Client: The target is the copper chaperone CopZ from Nocardioidaceae.

Target sequence: MMRDTPRTFVGSVVLLLEAPVGRRTAEDLPAAIGALPGIVRCEVDVAAATLVVTAEDPVERADVVAAVERLGCRVRR

Starting minibinder sequence: SRLARDLARIAFLFEQIRRLIGRADEAGLSEIRRAEREFQRLVASILRIIRSSRFSAEQRQSIYERISSSIDTFYGILAEIRRRNQ

The predicted pose of the binder on its target:
């Protein structure tokens, strides 16, 4: 059922993470996500286990998910 | 509150764009693009409220989940519009 979420995005999206989010992962996420072309802001809310990503150019959601999971954190939705 | 107003406007926006299902004309496409811009503006507004307010982590998580669900719903409606207009 991938029909509901776009494969690319512009603007802000919210990625819900599996808790707990380690402090080292939280510190590394902005650099890892910020390296993706088109992303202008990445904010981690550790206590709420949530990542907010803002793109000004089209970005593949799957690329963001892959970068998060490469750091050992899993995306719930 | 500002949060409640933004959430209500998202709900109204969903009703508005559902009425565009099955429309393939240029006016309908223009309305869809406008609705997407407005939706993104409302999401950004809610995220700014979270950043500037004293919500608990549990309260913020609840709002984030509502935003995530709203994104799925909005783009689900857009996908239906595209499917019906092919």
């Amino acid at each position: 059922m991938m029909r509901d979420t776009p494969r690319t995005f512009v603007g802000s999206v919210v990625l819900l993470l599996e808790a707990p989010v380690g402090r080292r992962t939280a510190e590394d996420l902005p650099a890892a996500i910020g390296a993706l072309p088109g992303i202008v802001r990445c904010e981690v809310d550790v206590a709420a286990a949530t990542l907010v990503v803002t793109a000004e150019d089209p970005v593949e959601r799957a690329d963001v998910v892959a970068a998060v999971e490469r750091l050992g954190c899993r995306v719930r939705r | 509150s500002r949060l409640a107003r933004d959430l209500a406007r998202i709900a109204f926006l969903f009703e508005q764009i559902r009425r565009l299902i099955g429309r393939a004309d240029e006016a309908g496409l223009s309305e869809i693009r406008r609705a997407e811009r407005e939706f993104q503006r409302l999401v950004a507004s809610i995220l700014r409220i979270i950043r500037s307010s004293r919500f608990s982590a549990e309260q913020r998580q609840s709002i984030y989940e509502r935003i995530s669900s709203s994104i799925d719903t909005f783009y689900g409606i857009l996908a239906e519009i595209r499917r019906r207009n092919q």

Consultant: Every structure and binding effect discussed here is a computed prediction rather than a measurement.

Client: Does changing the binder's aspartate 72 to serine reduce its affinity for the target?

Consultant: No, predicted affinity seems steady. Asp72, in the binder's third helix, only grazes the target's Asp4, Thr5 and Arg77. Serine rests against target Arg3 and forms a backbone-to-backbone hydrogen bond with Asp4, but these contacts bring no clear gain, so aspartate stays.

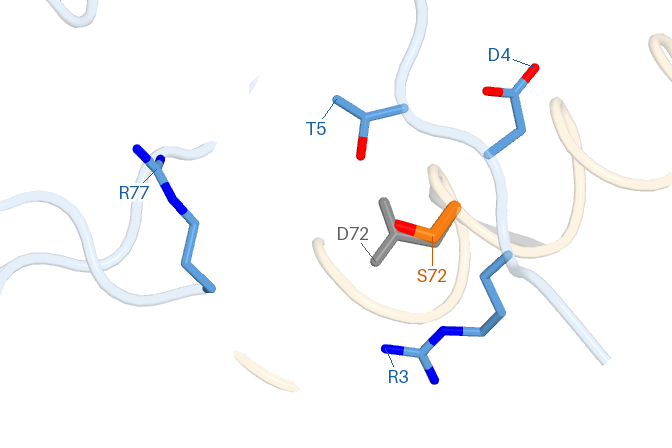
Aspartate 72 to serine near target Arg3, Asp4, Thr5 and Arg77, with the old side chain gray, the new one orange and target residues blue. Only one of the repeated predictions is pictured each time, with dashes for its possible hydrogen bonds; the discussion ignores those that don't recur across predictions.

Client: What happens to binding when the binder carries serine 69 to tryptophan?

Consultant: Predicted binding stays level. Ser69, also in the third helix, brushes target Arg77, while tryptophan finds no lasting partner. Neighboring binder Ser68 gains contact with target Val14, including a hydrogen bond to its backbone, without a net benefit. The substitution is left out.

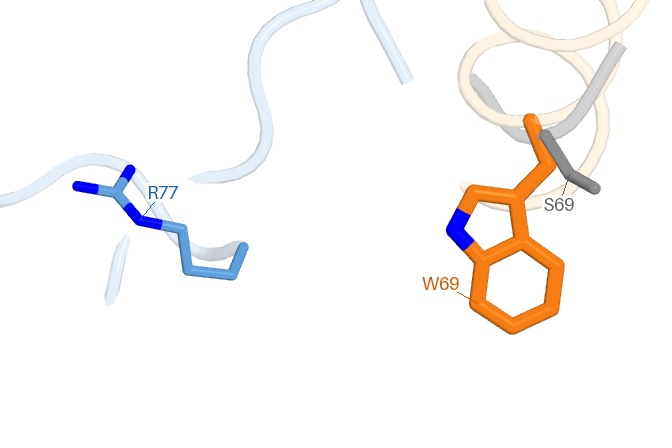
Serine 69 to tryptophan, with target Arg77.

Client: Is the tyrosine 64 to tryptophan candidate worth synthesizing if I want tighter binding?

Consultant: No, it is predicted to bind far worse. From the third helix, Tyr64 lies against the target's Val14, Asp45, Ala48 and Thr50 and hydrogen-bonds to Asp45. With tryptophan, no reliable bound arrangement emerges. The larger ring system probably fits poorly, and it lacks tyrosine's hydroxyl.

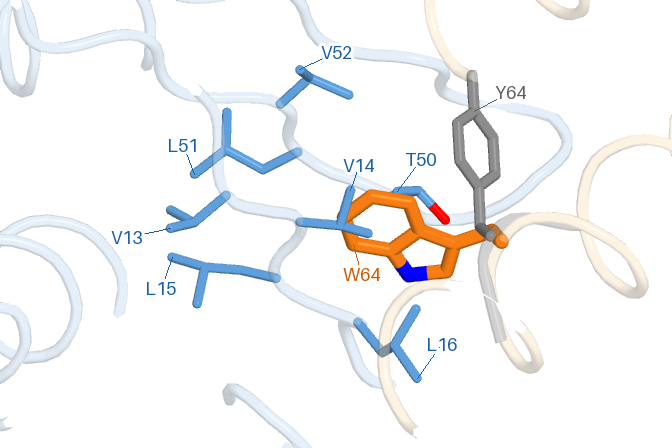
Tyrosine 64 to tryptophan, laid onto the earlier pose, with target residues including Val14, Leu16, Thr50 and Val52.

Client: Is binding preserved, improved or reduced following glutamine 61 to tyrosine?

Consultant: Preserved, by prediction. Gln61, in the third helix, touches target Ala48 and hydrogen-bonds to Thr50. Tyrosine keeps the Ala48 contact and bonds to target Arg76 instead. That looks like an even trade, and glutamine remains.

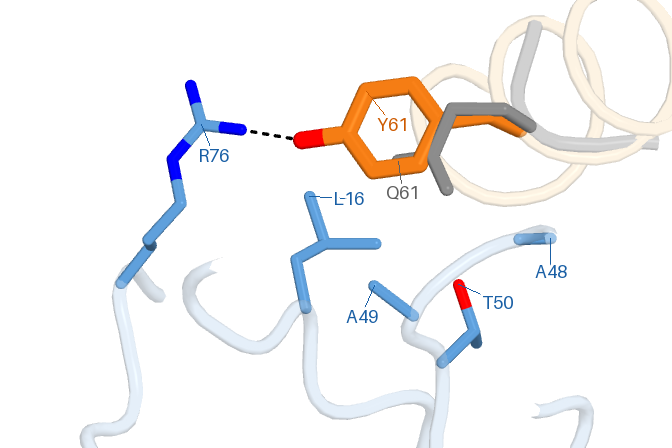
Glutamine 61 to tyrosine, with target Ala48, Thr50 and Arg76 among the residues drawn.

Client: Does alanine 57 to tryptophan leave binding unchanged?

Consultant: Yes, modelled binding is essentially unchanged. Both side chains at this third-helix position sit against target Ala47, which suggests there is room for bulk but little use for it. Binder Glu65 also gains a salt bridge to target Arg77, with no overall advantage. Alanine is kept.

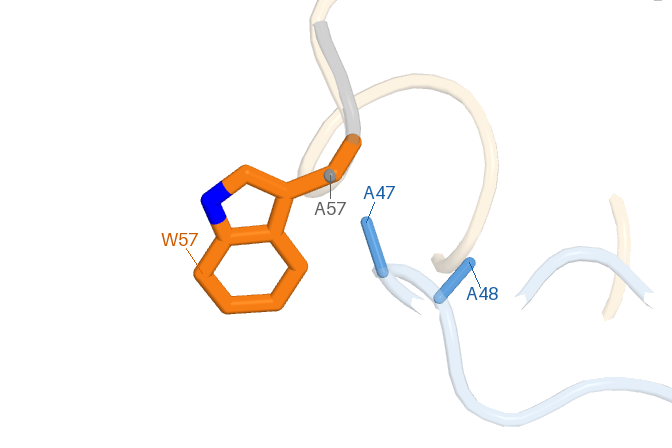
Alanine 57 to tryptophan, beside target Ala47 and Ala48.

Client: Does glycine 76 to glutamine lower the binder's affinity?

Consultant: No, computed affinity holds steady. Either residue, late in the third helix, only skims target Asp4. Glutamine generally suits a helix better than glycine, but it adds no firm contact and is not adopted.

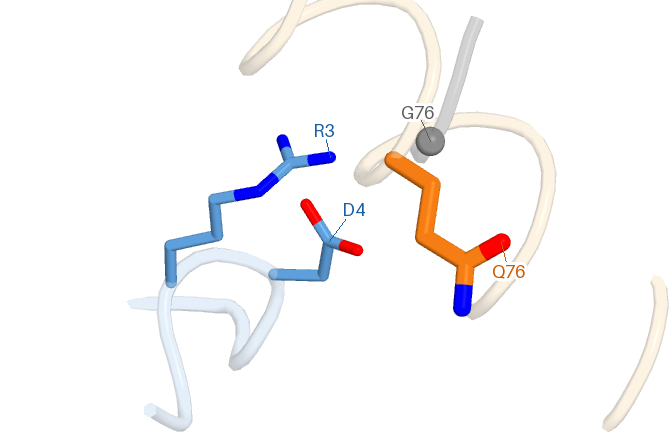
Glycine 76 to glutamine, near target Arg3 and Asp4.

Client: What happens to binding with leucine 47 to glycine?

Consultant: It is predicted to deteriorate sharply. Leu47, in the binder's second helix, nestles against Val14 and Val52 on the target's strands. Glycine merely brushes target Ala47 and Ala48, and the binder shifts position. Binder Ala57 and Gln61 lose their respective contacts with those alanines, and Tyr64 loses its hydrogen bond to target Asp45. I infer that leucine's hydrophobic side chain helps seat the whole binder.

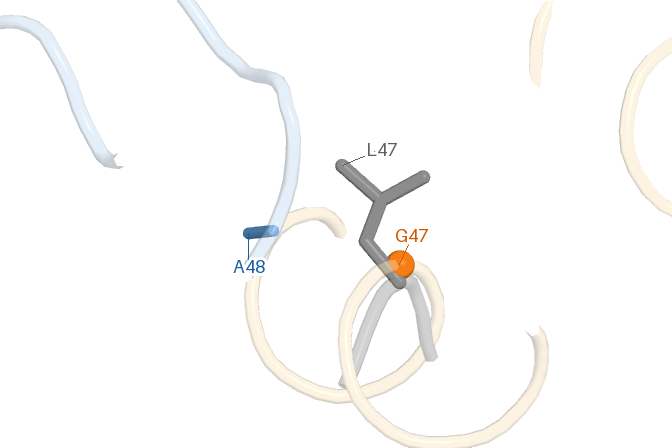
Leucine 47 to glycine, with the old binder laid onto the new pose and target Ala48 drawn.

Client: Is serine 69 to asparagine worth making for tighter binding?

Consultant: Probably not, as predicted binding looks unchanged. Asparagine turns serine's faint contact with target Arg77 into a hydrogen bond. An exposed bond like this may do little more than replace one with water. The starting sequence is still the best design so far.

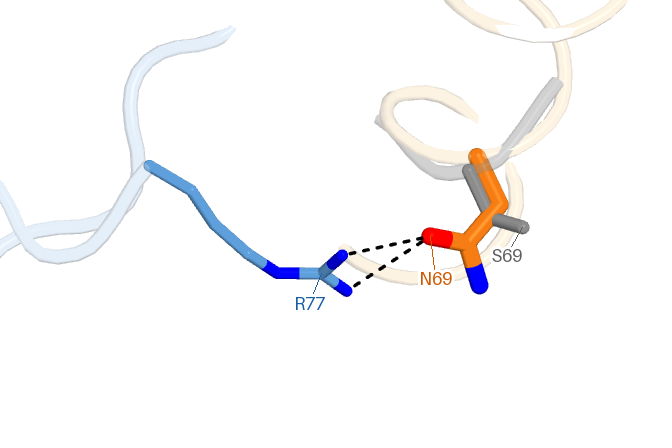
Serine 69 to asparagine, with target Arg77.

Client: Is binding preserved, improved or reduced after tyrosine 75 to glutamate?

Consultant: Improved, according to the prediction. Tyr75, in the third helix, leans on target Pro6, whereas glutamate forms a salt bridge with Arg7 in the target's N-terminal loop. Binder Tyr64 also trades contact with target Val14 for Val52. Pairing opposite charges plausibly gives more than the ring did against proline. This candidate becomes the best design so far.

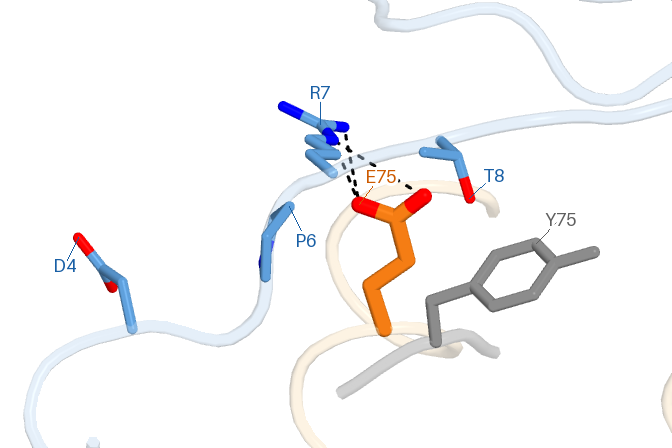
Tyrosine 75 to glutamate, with target Asp4, Pro6, Arg7 and Thr8.

Client: Does adding arginine 33 to proline leave binding unchanged?

Consultant: No, predicted binding goes up. Neither residue at this second-helix position makes sustained contact with the target, so direct contacts don't explain it. Further along that helix, binder Gln40 now rests against target Val10 and hydrogen-bonds to its backbone. Proline restricts the backbone and may alter how the helix sits, though that is conjecture. The best design so far now carries both Pro33 and Glu75.

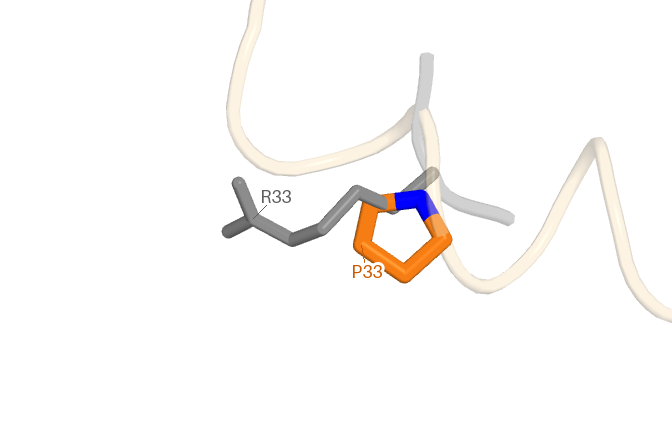
Arginine 33 to proline, with no target residue close enough to be drawn.

Client: Does leucine 47 to alanine reduce that design's affinity?

Consultant: Yes, predicted affinity falls steeply. Here binder Leu47 presses against target Val52, and with alanine the complex cannot be modelled with confidence. Taken with the glycine result, this suggests that a methyl group is too short to reach the target's hydrophobic surface.

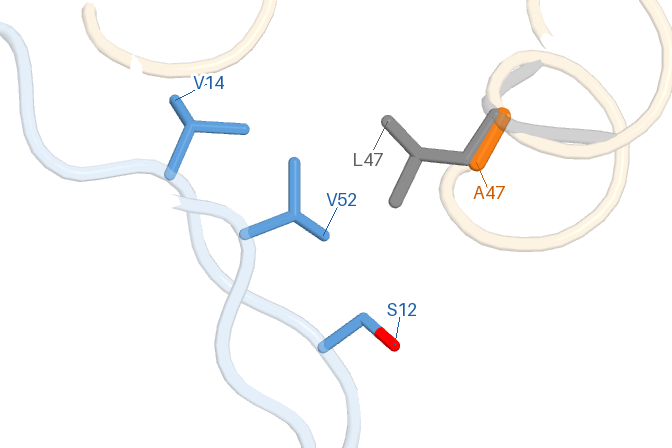
Leucine 47 to alanine, laid onto the earlier pose, with target Ser12, Val14 and Val52.

Client: What happens to binding if we instead change leucine 47 to phenylalanine?

Consultant: It is expected to deteriorate, though less severely than with alanine. Phenylalanine keeps the contact with target Val52 and also reaches Val14. However, binder Gln40 no longer lies against target Val10, and binder Ser68 parts from target Leu16. The ring may prop the surfaces apart, so fit seems to matter as well as hydrophobicity. Leucine stays.

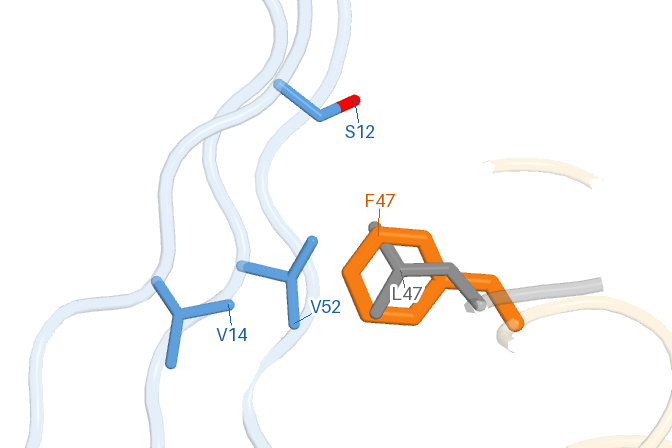
Leucine 47 to phenylalanine, with target Ser12, Val14 and Val52.

Client: Would tyrosine 64 to histidine be worth synthesizing for tighter binding?

Consultant: No, its predicted binding is much weaker. Histidine touches target Val14 and Thr50 and hydrogen-bonds to Thr50, but gives up tyrosine's contacts with Asp45 and Ala48. Binder Gln40 also stops resting on target Val10, and binder Asp72 loses a salt bridge it has by now formed with target Arg7. Since larger and smaller rings both fare badly, tyrosine's shape and its reach to Asp45 probably matter.

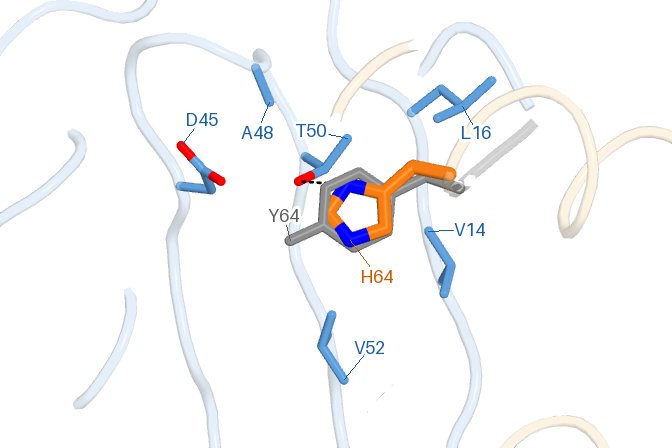
Tyrosine 64 to histidine, with target residues including Val14, Asp45, Ala48 and Thr50.

Client: Is binding preserved, improved or reduced following alanine 57 to aspartate?

Consultant: Greatly reduced, in the prediction. Binder Ala57 meets target Ala47, while the aspartate candidate has no dependable placement on the target. Tryptophan is tolerated here, so size is an unlikely cause. More plausibly, a carboxylate is costly to hold against a nonpolar methyl group.

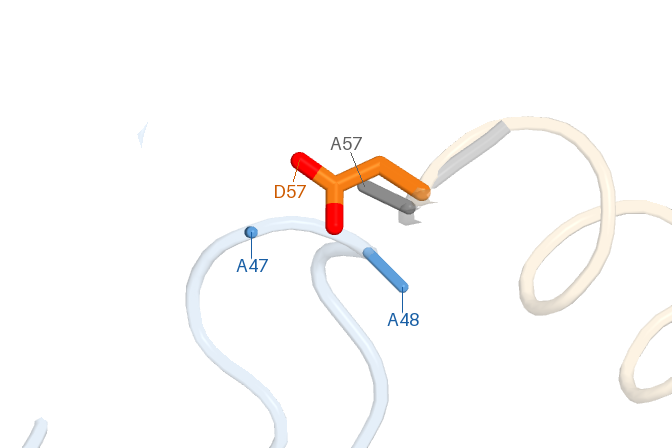
Alanine 57 to aspartate, laid onto the earlier pose, with target Ala47 and Ala48.

Client: Does glutamine 61 to glutamate leave binding unchanged?

Consultant: No, computed binding goes down a long way. Gln61 lies against target Ala48, and with glutamate no convincing complex is found. The two side chains have nearly the same shape, which points to charge. An acid may be unwelcome beside Ala48 and near the target's own Asp45.

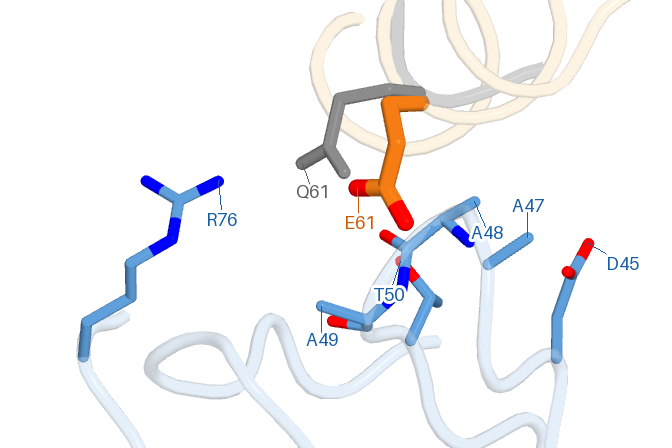
Glutamine 61 to glutamate, laid onto the earlier pose, with target residues including Asp45, Ala48 and Thr50.

Client: Does serine 68 to alanine weaken the binder's affinity?

Consultant: No, modelled affinity seems steady. Both small side chains fit against target Leu16 from the third helix, so the hydroxyl appears dispensable. With nothing gained, serine is retained.

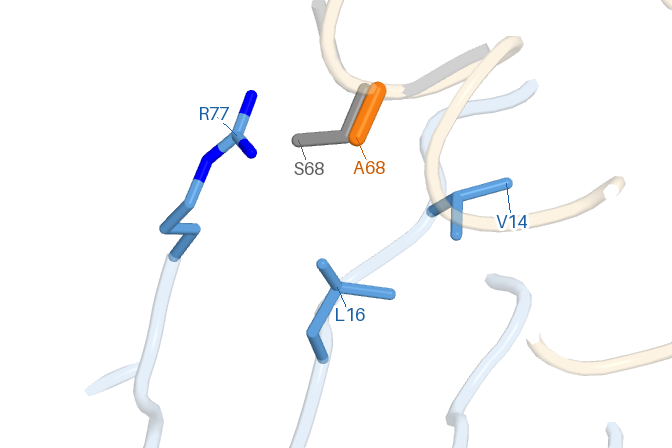
Serine 68 to alanine, with target Val14, Leu16 and Arg77.

Client: What happens to binding when the binder carries glutamate 65 to aspartate?

Consultant: It is predicted to worsen drastically. Glu65, in the third helix, lies against target Leu16 and forms a salt bridge with target Arg76. Aspartate leaves the binder's placement uncertain. It keeps the charge but is one carbon shorter, probably too short to do both jobs, and it also suits helices less well.

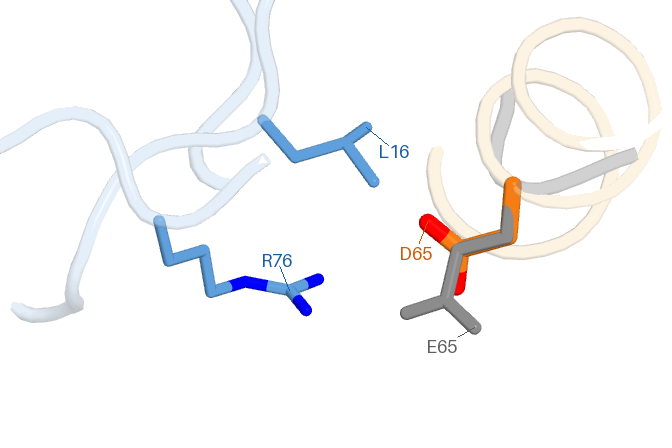
Glutamate 65 to aspartate, laid onto the earlier pose, with target Leu16 and Arg76.

Client: Is glutamine 61 to methionine worth synthesizing if my goal is tighter binding?

Consultant: Probably not, since predicted binding looks the same. Methionine keeps glutamine's contact with target Ala48. Together with the tyrosine and glutamate results, this suggests the position accepts varied uncharged side chains. Glutamine stays.

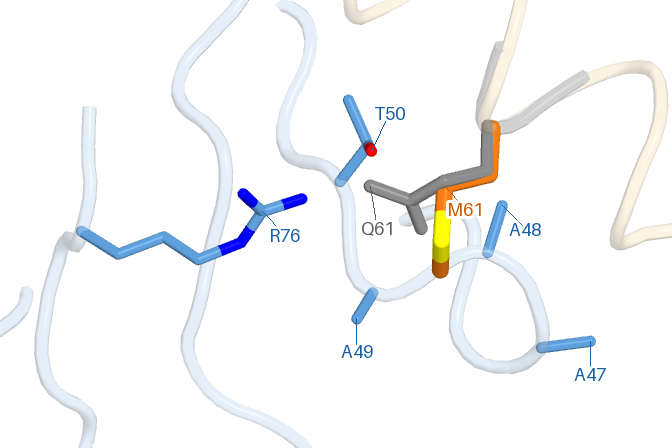
Glutamine 61 to methionine, with target Ala47, Ala48 and Thr50 among the residues drawn.

Client: Which design is best overall?

Consultant: The one combining tyrosine 75 to glutamate with arginine 33 to proline. It is predicted to bind far better than the starting design, with a confidently modelled interface.

Final sequence: SRLARDLARIAFLFEQIRRLIGRADEAGLSEIPRAEREFQRLVASILRIIRSSRFSAEQRQSIYERISSSIDTFEGILAEIRRRNQ

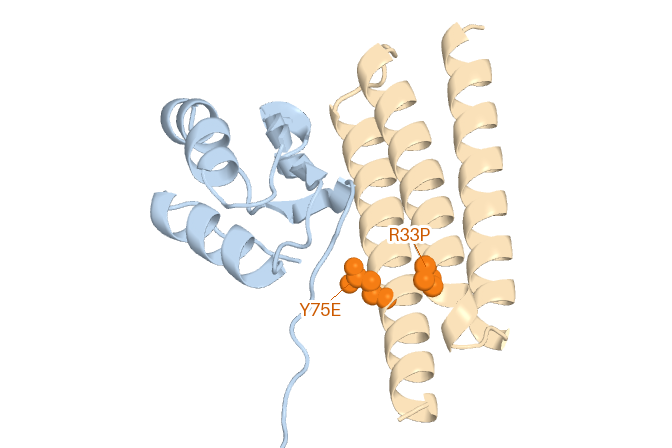
The whole final complex, with the target pale blue, the binder pale orange and the substituted side chains, Pro33 and Glu75, as orange spheres.

Client: So what does this target want from a binder?

Consultant: The predictions favor a closely fitted core on the target's strands. That means binder Leu47 against target Val52, Tyr64 covering target Ala48 and Thr50 and hydrogen-bonding to Asp45, and Glu65 spanning target Leu16 and Arg76. Binder Ile67 and Ile71 add hydrophobic contacts with target Val14 and Val13, though neither is varied here.

Around that core, they favor complementary charges. Binder Glu75 and Asp72 pair with target Arg7, while binder Arg51 and Arg60, also untested, pair with target Glu43 and Asp45, although Arg51 sits close to the like-charged target Arg41. Pro33 is favored too, apparently indirectly, and is accompanied by binder Gln40 engaging target Val10.

The predictions argue against shrinking or enlarging binder Leu47, swapping Tyr64 for another ring such as tryptophan or histidine, and shortening Glu65. They also disfavor acids at binder positions 57 and 61, which face the target's alanines and tolerate the uncharged replacements tried. Serine or alanine serves at binder position 68, and the extra bulk or polar groups tried at 69 and 76 bring no predicted gain.